Q: The target is a STAS domain-containing protein from Thalassomonas.

Target sequence: MAANFEYQVKIVRDCLYAVFKGKAGIADIKRSYQSLFDMADRHKITRVFKDCRELELACSSFELLQLMKQLRQDFKRFKIARLVSMQGHREMLIQQIAAKKNLALENFYCTKTAELWLASGLAKF

Starting minibinder: MEDEIRAAARRLLEELDRGDPARLAEVAARYYPYFFPDPEETRDPEAVRRIVEENREDLEDFLA

Computed backbone of the complex, before any changes:
């Protein structure tokens, strides 16, 4: 079993913030998304900020793509900003494919930029 | 680099179509940082073949 994966979640106004740490296999990632989406639905939130800078993915990009297919209806209902490190090779493929599928999922290297992106286009005014 | 990812994806699909899992696994190992957490994940040719096949349509859409 990989090193312990853990995450912490909090809600601030209309955004779900999650911080991910440790080594995560595909089952860990799946359970985390299901939990995040369930919590967001209960609070009527569609914006998710994931801090992945201390997350170590112990799964392939293809496993992540399969997970995105399994949860496609959920992914279409949310705007997801992922704060990543500069050396995220596998994150590049995932972001490019998400863009081709018109999913609102984007990687960022800066917290403020990610938060500005999350605030854009989701406001019902 | 985006060009390198696209070239790798194209090669994976080409070798998948040729039906030689050992060569497909060699390509996957060559480009592992884009697809796998480490090169040891590419040592089982049948596992690699199954994974790439399951994602064929996404790779084709990515390259279109």
């Amino acid at each position: 079993m990989a090193a312990n994966f853990e995450y912490q979640v909090k809600i601030v106004r209309d955004c779900l913030y999650a911080v991910f740490k440790g080594k995560a296999g595909i089952a860990d990632i799946k359970r985390s998304y299901q939990s995040l989406f369930d919590m967001a639905d209960r609070h009527k939130i569609t914006r998710v900020f994931k801090d992945c800078r201390e997350l170590e993915l112990a799964c392939s990009s293809f496993e992540l793509l399969q997970l995105m297919k399994q949860l496609r209806q959920d992914f279409k209902r949310f705007k997801i900003a992922r704060l990543v490190s500069m050396q995220g090779h596998r994150e590049m493929l995932i972001q490019q494919i998400a863009a081709k599928k018109n999913l609102a999922l984007e990687n960022f290297y800066c917290t403020k930029t990610a938060e500005l992106w999350l605030a854009s286009g989701l406001a019902k005014f | 680099m985006e060009d390198e990812i696209r070239a790798a994806a194209r090669r994976l699909l080409e070798e998948l179509d040729r039906g030689d899992p050992a060569r497909l696994a060699e390509v996957a190992a060559r480009y592992y940082p884009y697809f796998f957490p480490d090169p040891e994940e590419t040592r089982d040719p049948e596992a690699v073949r199954r994974i790439v096949e399951e994602n064929r349509e996404d790779l084709e859409d990515f390259l279109a």

A: All structures and changes in binding here are computed, not measured.

Q: What happens with F35N and N55R together?

A: Predicted affinity falls sharply, and no reliable pose emerges. In the starting binder, Phe35 on helix 2 makes a backbone hydrogen bond to target Ser61 and rests against target Phe62 and Leu93. Binder Asn55, on helix 4, touches target Phe62 and Gln66. Losing a hydrophobic ring could be costly, but either mutation may be responsible.

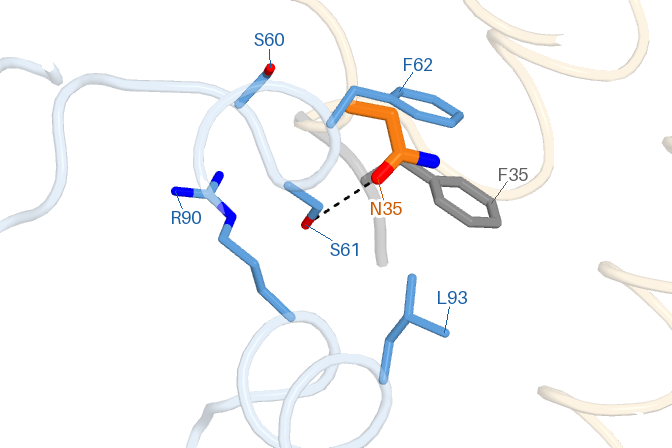
F35N near target Ser61, Phe62 and Leu93, with the old side chain gray, the new one orange and target residues blue. Here and below, any dashes link polar atoms that lie close in one sampled model; the text counts only contacts that most of the models share.

Q: What about E54Q?

A: It is predicted to diminish binding, and the pose is uncertain. Binder Glu54, on helix 4, only grazes target Gln66 and Lys69. Its negative charge may complement that lysine, though such faint contacts explain little.

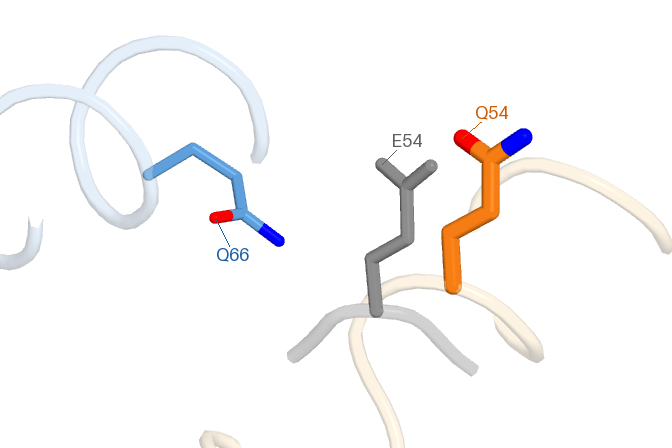
E54Q beside target Gln66.

Q: And P33E with Y34V?

A: A large predicted gain makes this candidate the incumbent. Both old helix 2 residues lay against target His89. Glu33 now forms backbone hydrogen bonds with target His89 and Arg90, while Val34 keeps the His89 contact and a backbone bond to target Ser61, adding one to Arg90. Binder Glu4 and Ile5 also reach His89, although some contacts go, including binder Asp58's salt bridge to target Lys101. The helix may sit more snugly, but neither mutation can be credited alone.

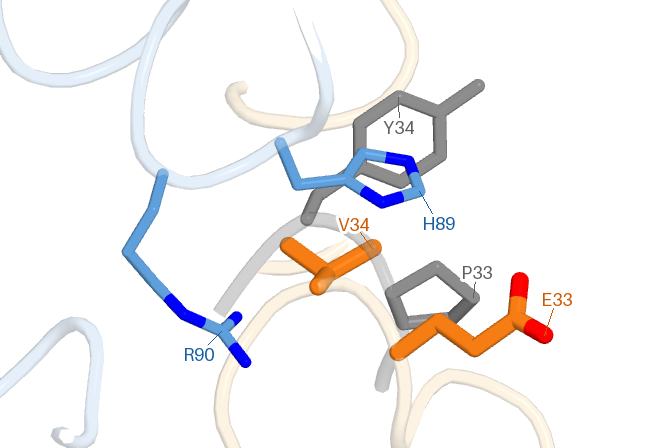
P33E and Y34V with target His89 and Arg90.

Q: How does F35R with L59K fare?

A: The modelled interface deteriorates badly, leaving no dependable pose. Binder Phe35 and Leu59, the latter on helix 4, both touched target Phe62. Placing charges against that ring is probably unfavorable, whichever matters more.

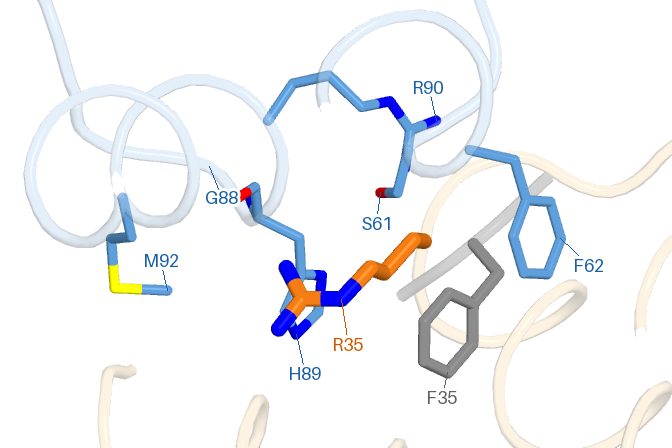
F35R laid onto the earlier pose, near target Ser61, Phe62, His89 and Arg90.

Q: What does V34T do?

A: By the model, this candidate is much less likely to bind. Binder Thr34 still touches target His89 and even hydrogen-bonds to it, but the backbone bonds from binder positions 33 and 34 to target Arg90 vanish, as does Glu33's to His89. Threonine is about valine's size, so its hydroxyl may be disturbing the local arrangement.

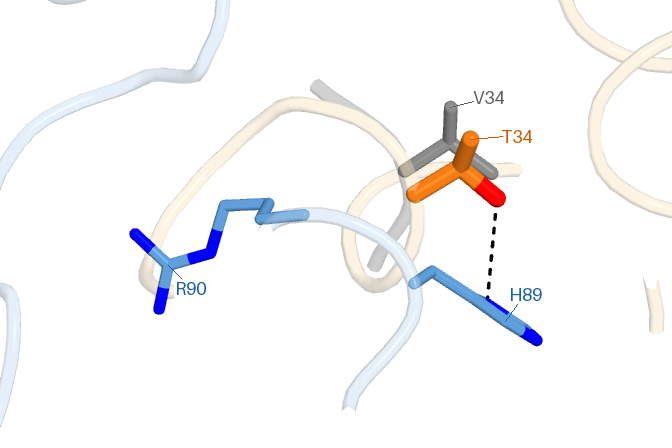
V34T with target His89 and Arg90.

Q: And L59K paired with A64T?

A: The result is a large predicted loss, without a trustworthy pose. Binder Leu59 lay against target Phe62, and the terminal Ala64 made a backbone hydrogen bond to target Lys100. Lysine seems a poor partner for the ring, but it is not tested alone.

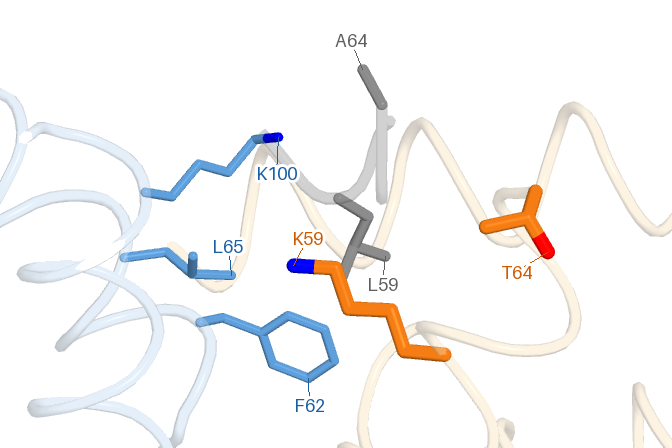
L59K and A64T laid onto the earlier pose, with target Phe62, Leu65 and Lys100.

Q: What comes of F62W in the binder?

A: Predicted affinity rises, and the mutation joins the incumbent. The old phenylalanine on helix 4 touched target Leu65, Leu93, Gln96 and Ile97. Tryptophan keeps all but Leu65, and its broader ring plausibly covers this mostly hydrophobic patch better. Binder Leu12 gains contact with target Phe62 and binder Phe35 regains target Leu93, while some contacts with target His89 fade.

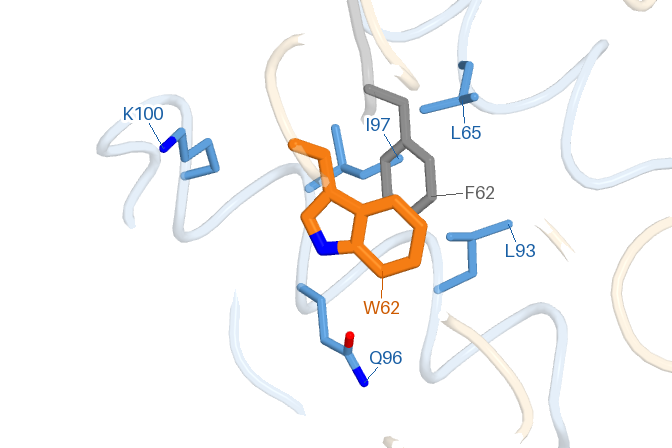
F62W among target Leu65, Leu93, Gln96, Ile97 and Lys100.

Q: How about V34N with L59F?

A: The modelled interface deteriorates. Binder Asn34 still touches target His89 but lacks valine's backbone bond to target Ser61. Binder Phe59 rests against target Phe62, Leu65, Leu93 and Ile97, where leucine made only light contact. Extra packing therefore does not guarantee a gain. A polar residue at 34 may be the cost, as with threonine, but the pairing leaves that open.

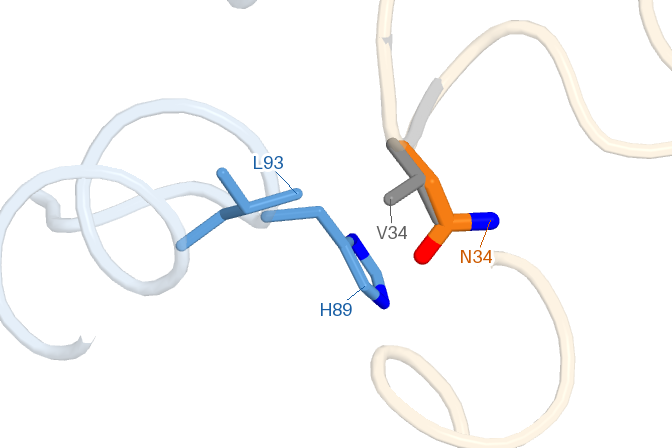
V34N with target His89 and Leu93.

Q: What is the effect of D61K?

A: Predicted affinity drops steeply. Old and new side chains alike, on binder helix 4, hardly reach target Lys100. Binder Leu12 and Val52 lose target Phe62, and binder Glu54 loses a hydrogen bond to target Gln66. Charge reversal near the target's lysines might shift the binder, though the direct contacts do not explain the loss.

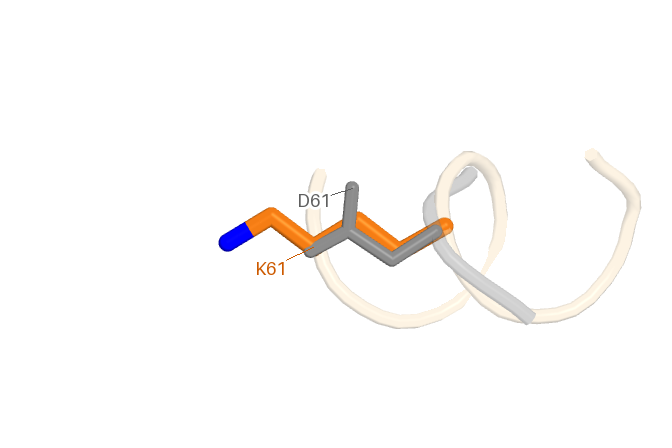
D61K, with no target residue close enough to be drawn.

Q: And F35T?

A: It is predicted to diminish binding greatly, and no convincing pose is found. Binder Phe35 spanned target Phe62 and Leu93 while its backbone bonded to target Ser61. Small, polar threonine presumably cannot fill that space.

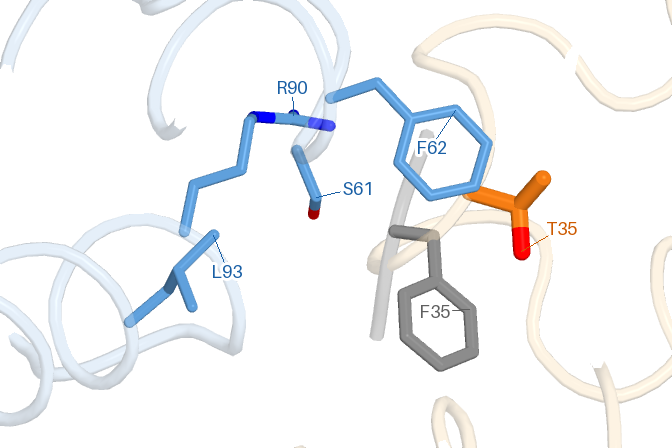
F35T with target Ser61, Phe62, Arg90 and Leu93.

Q: Where does V52N lead?

A: To a large predicted loss, with the pose unresolved. Binder Val52, on helix 4, touched target Phe62. An amide may suit that nonpolar contact poorly, or unsettle the binder's own packing.

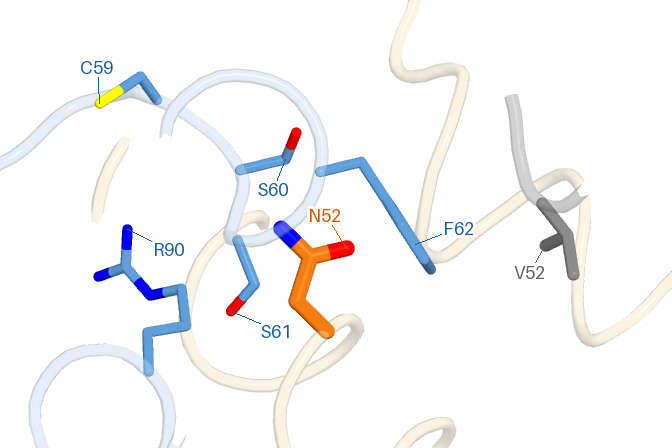
V52N laid onto the earlier pose, near target Ser60, Ser61 and Phe62.

Q: What about I51S?

A: The modelled interface improves, so this becomes the incumbent. Binder Ser51 touches target Phe62, as isoleucine did. Binder Asn55 gains a hydrogen bond to target Gln66, Glu54's bond to that residue becomes a backbone one, and binder Trp62 bonds to target Gln96. The smaller side chain may let helix 4 settle more favorably.

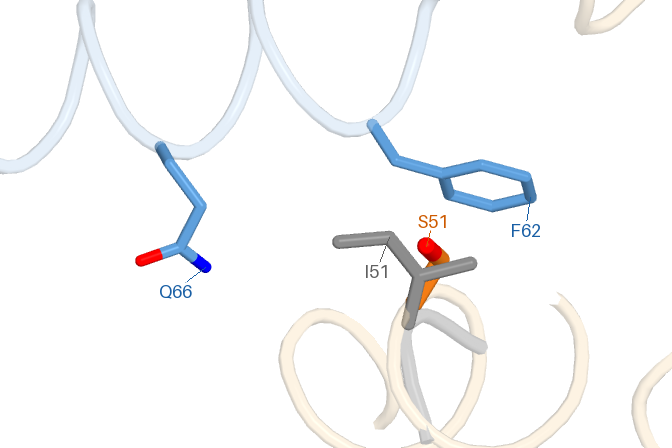
I51S with target Phe62 and Gln66.

Q: How do E2D and L12F do together?

A: The candidate is far less likely to bind, by the model. On binder helix 1, Asp2 hydrogen-bonds to target Gln96, which glutamate simply touched, and Phe12 meets target Phe62 more fully than leucine did. These apparently helpful contacts do not account for the result.

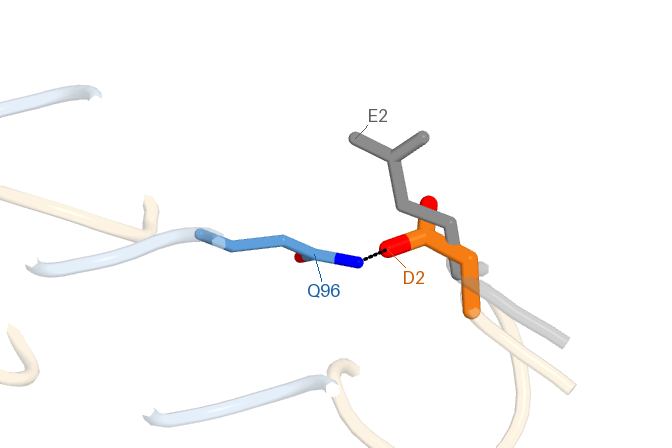
E2D beside target Gln96.

Q: And F35L?

A: Predicted affinity falls a long way. Binder Leu35 keeps the backbone bond to target Ser61 and contact with target Phe62, but misses target Leu93. Binder Trp62 also loses its bond to target Gln96. Hydrophobicity alone seems insufficient here; the ring's reach probably matters.

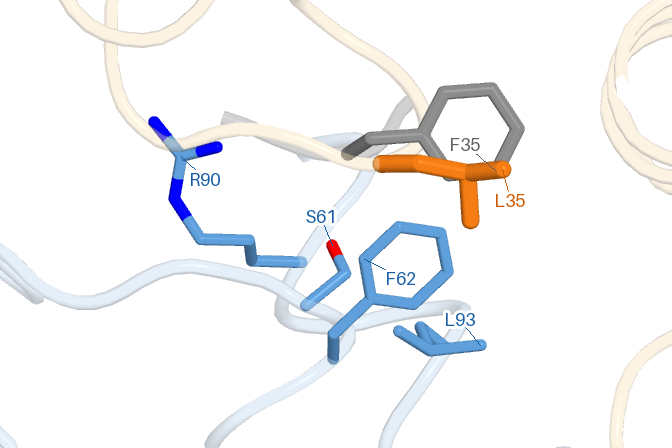
F35L with target Ser61, Phe62, Arg90 and Leu93.

Q: What does E2Y do?

A: Predicted binding is essentially unchanged, so the incumbent keeps Glu2. Tyrosine leans on target Gln96 just as glutamate does, suggesting that this contact needs no negative charge.

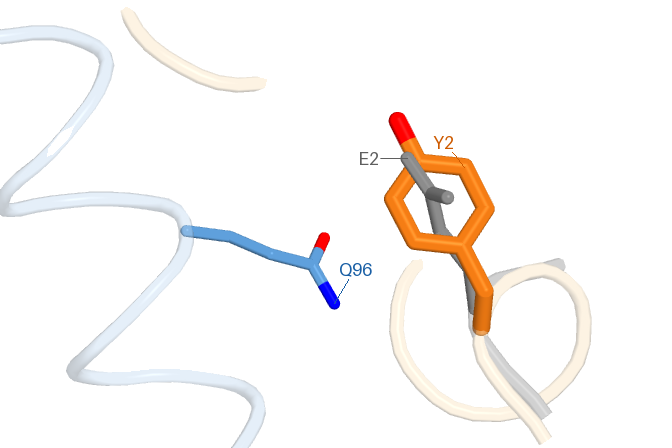
E2Y beside target Gln96.

Q: How does W62I fare?

A: It brings a predicted loss. Binder Ile62 retains target Leu93 and Ile97 but gives up both the packing and the hydrogen bond with target Gln96. Isoleucine lacks tryptophan's breadth and ring NH, which may explain the difference.

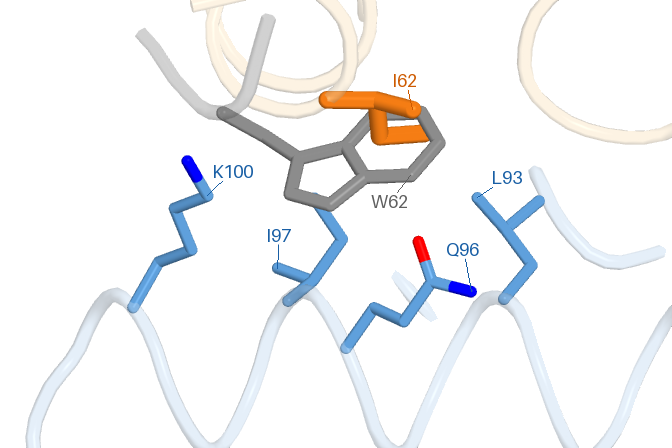
W62I among target Leu93, Gln96, Ile97 and Lys100.

Q: And E2D with E54R?

A: The pair is predicted to diminish binding severely. Binder Asp2 again hydrogen-bonds to target Gln96, while binder Trp62 loses its own bond there. Binder Arg54 keeps the backbone bond to target Gln66 and adds packing, but may bring positive charge near target Lys69. Neither mutation is isolated.

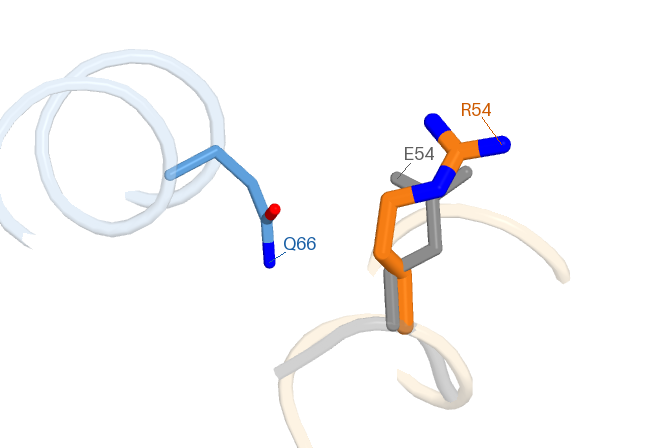
E54R beside target Gln66.

Q: Which design comes out best overall?

A: The incumbent carrying P33E, Y34V, I51S and F62W. Its predicted binding is far better than the starting design's, and its modelled interface is confident.

Final sequence: MEDEIRAAARRLLEELDRGDPARLAEVAARYYEVFFPDPEETRDPEAVRRSVEENREDLEDWLA

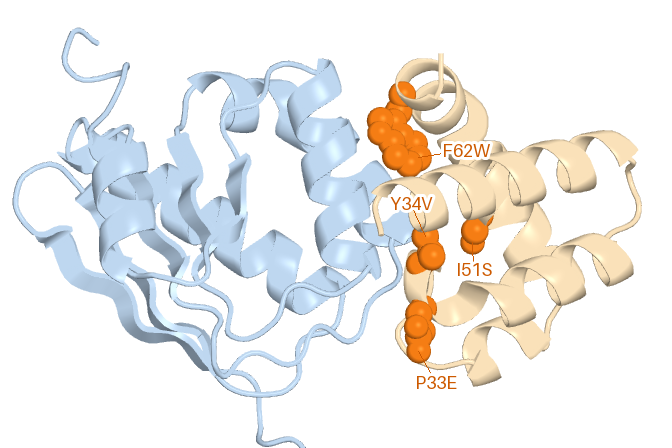
The final complex, target pale blue and binder pale orange, with side chains that differ from the start as orange spheres.

Q: What does this target want from a binder?

A: The predictions favor hydrophobic cover for target Phe62 and the Leu93–Ile97 patch, edged by hydrogen bonds to target Ser61, Gln66 and Gln96. On the binder, that means phenylalanine at 35, tryptophan at 62 and nonpolar valine at 52. They also favor Glu33 with Val34 near target His89, and a small serine at 51 that may help Asn55 bond to Gln66. Acidic residues are preferred at 54 and 61, near the target's lysines, while position 2 tolerates tyrosine.

The predictions argue against shrinking the rings at 35 and 62, making 34 or 52 polar, and placing lysine at 61. Lysine at 59, arginine at 54 and aspartate at 2 are also suspect, though each appears only alongside another mutation.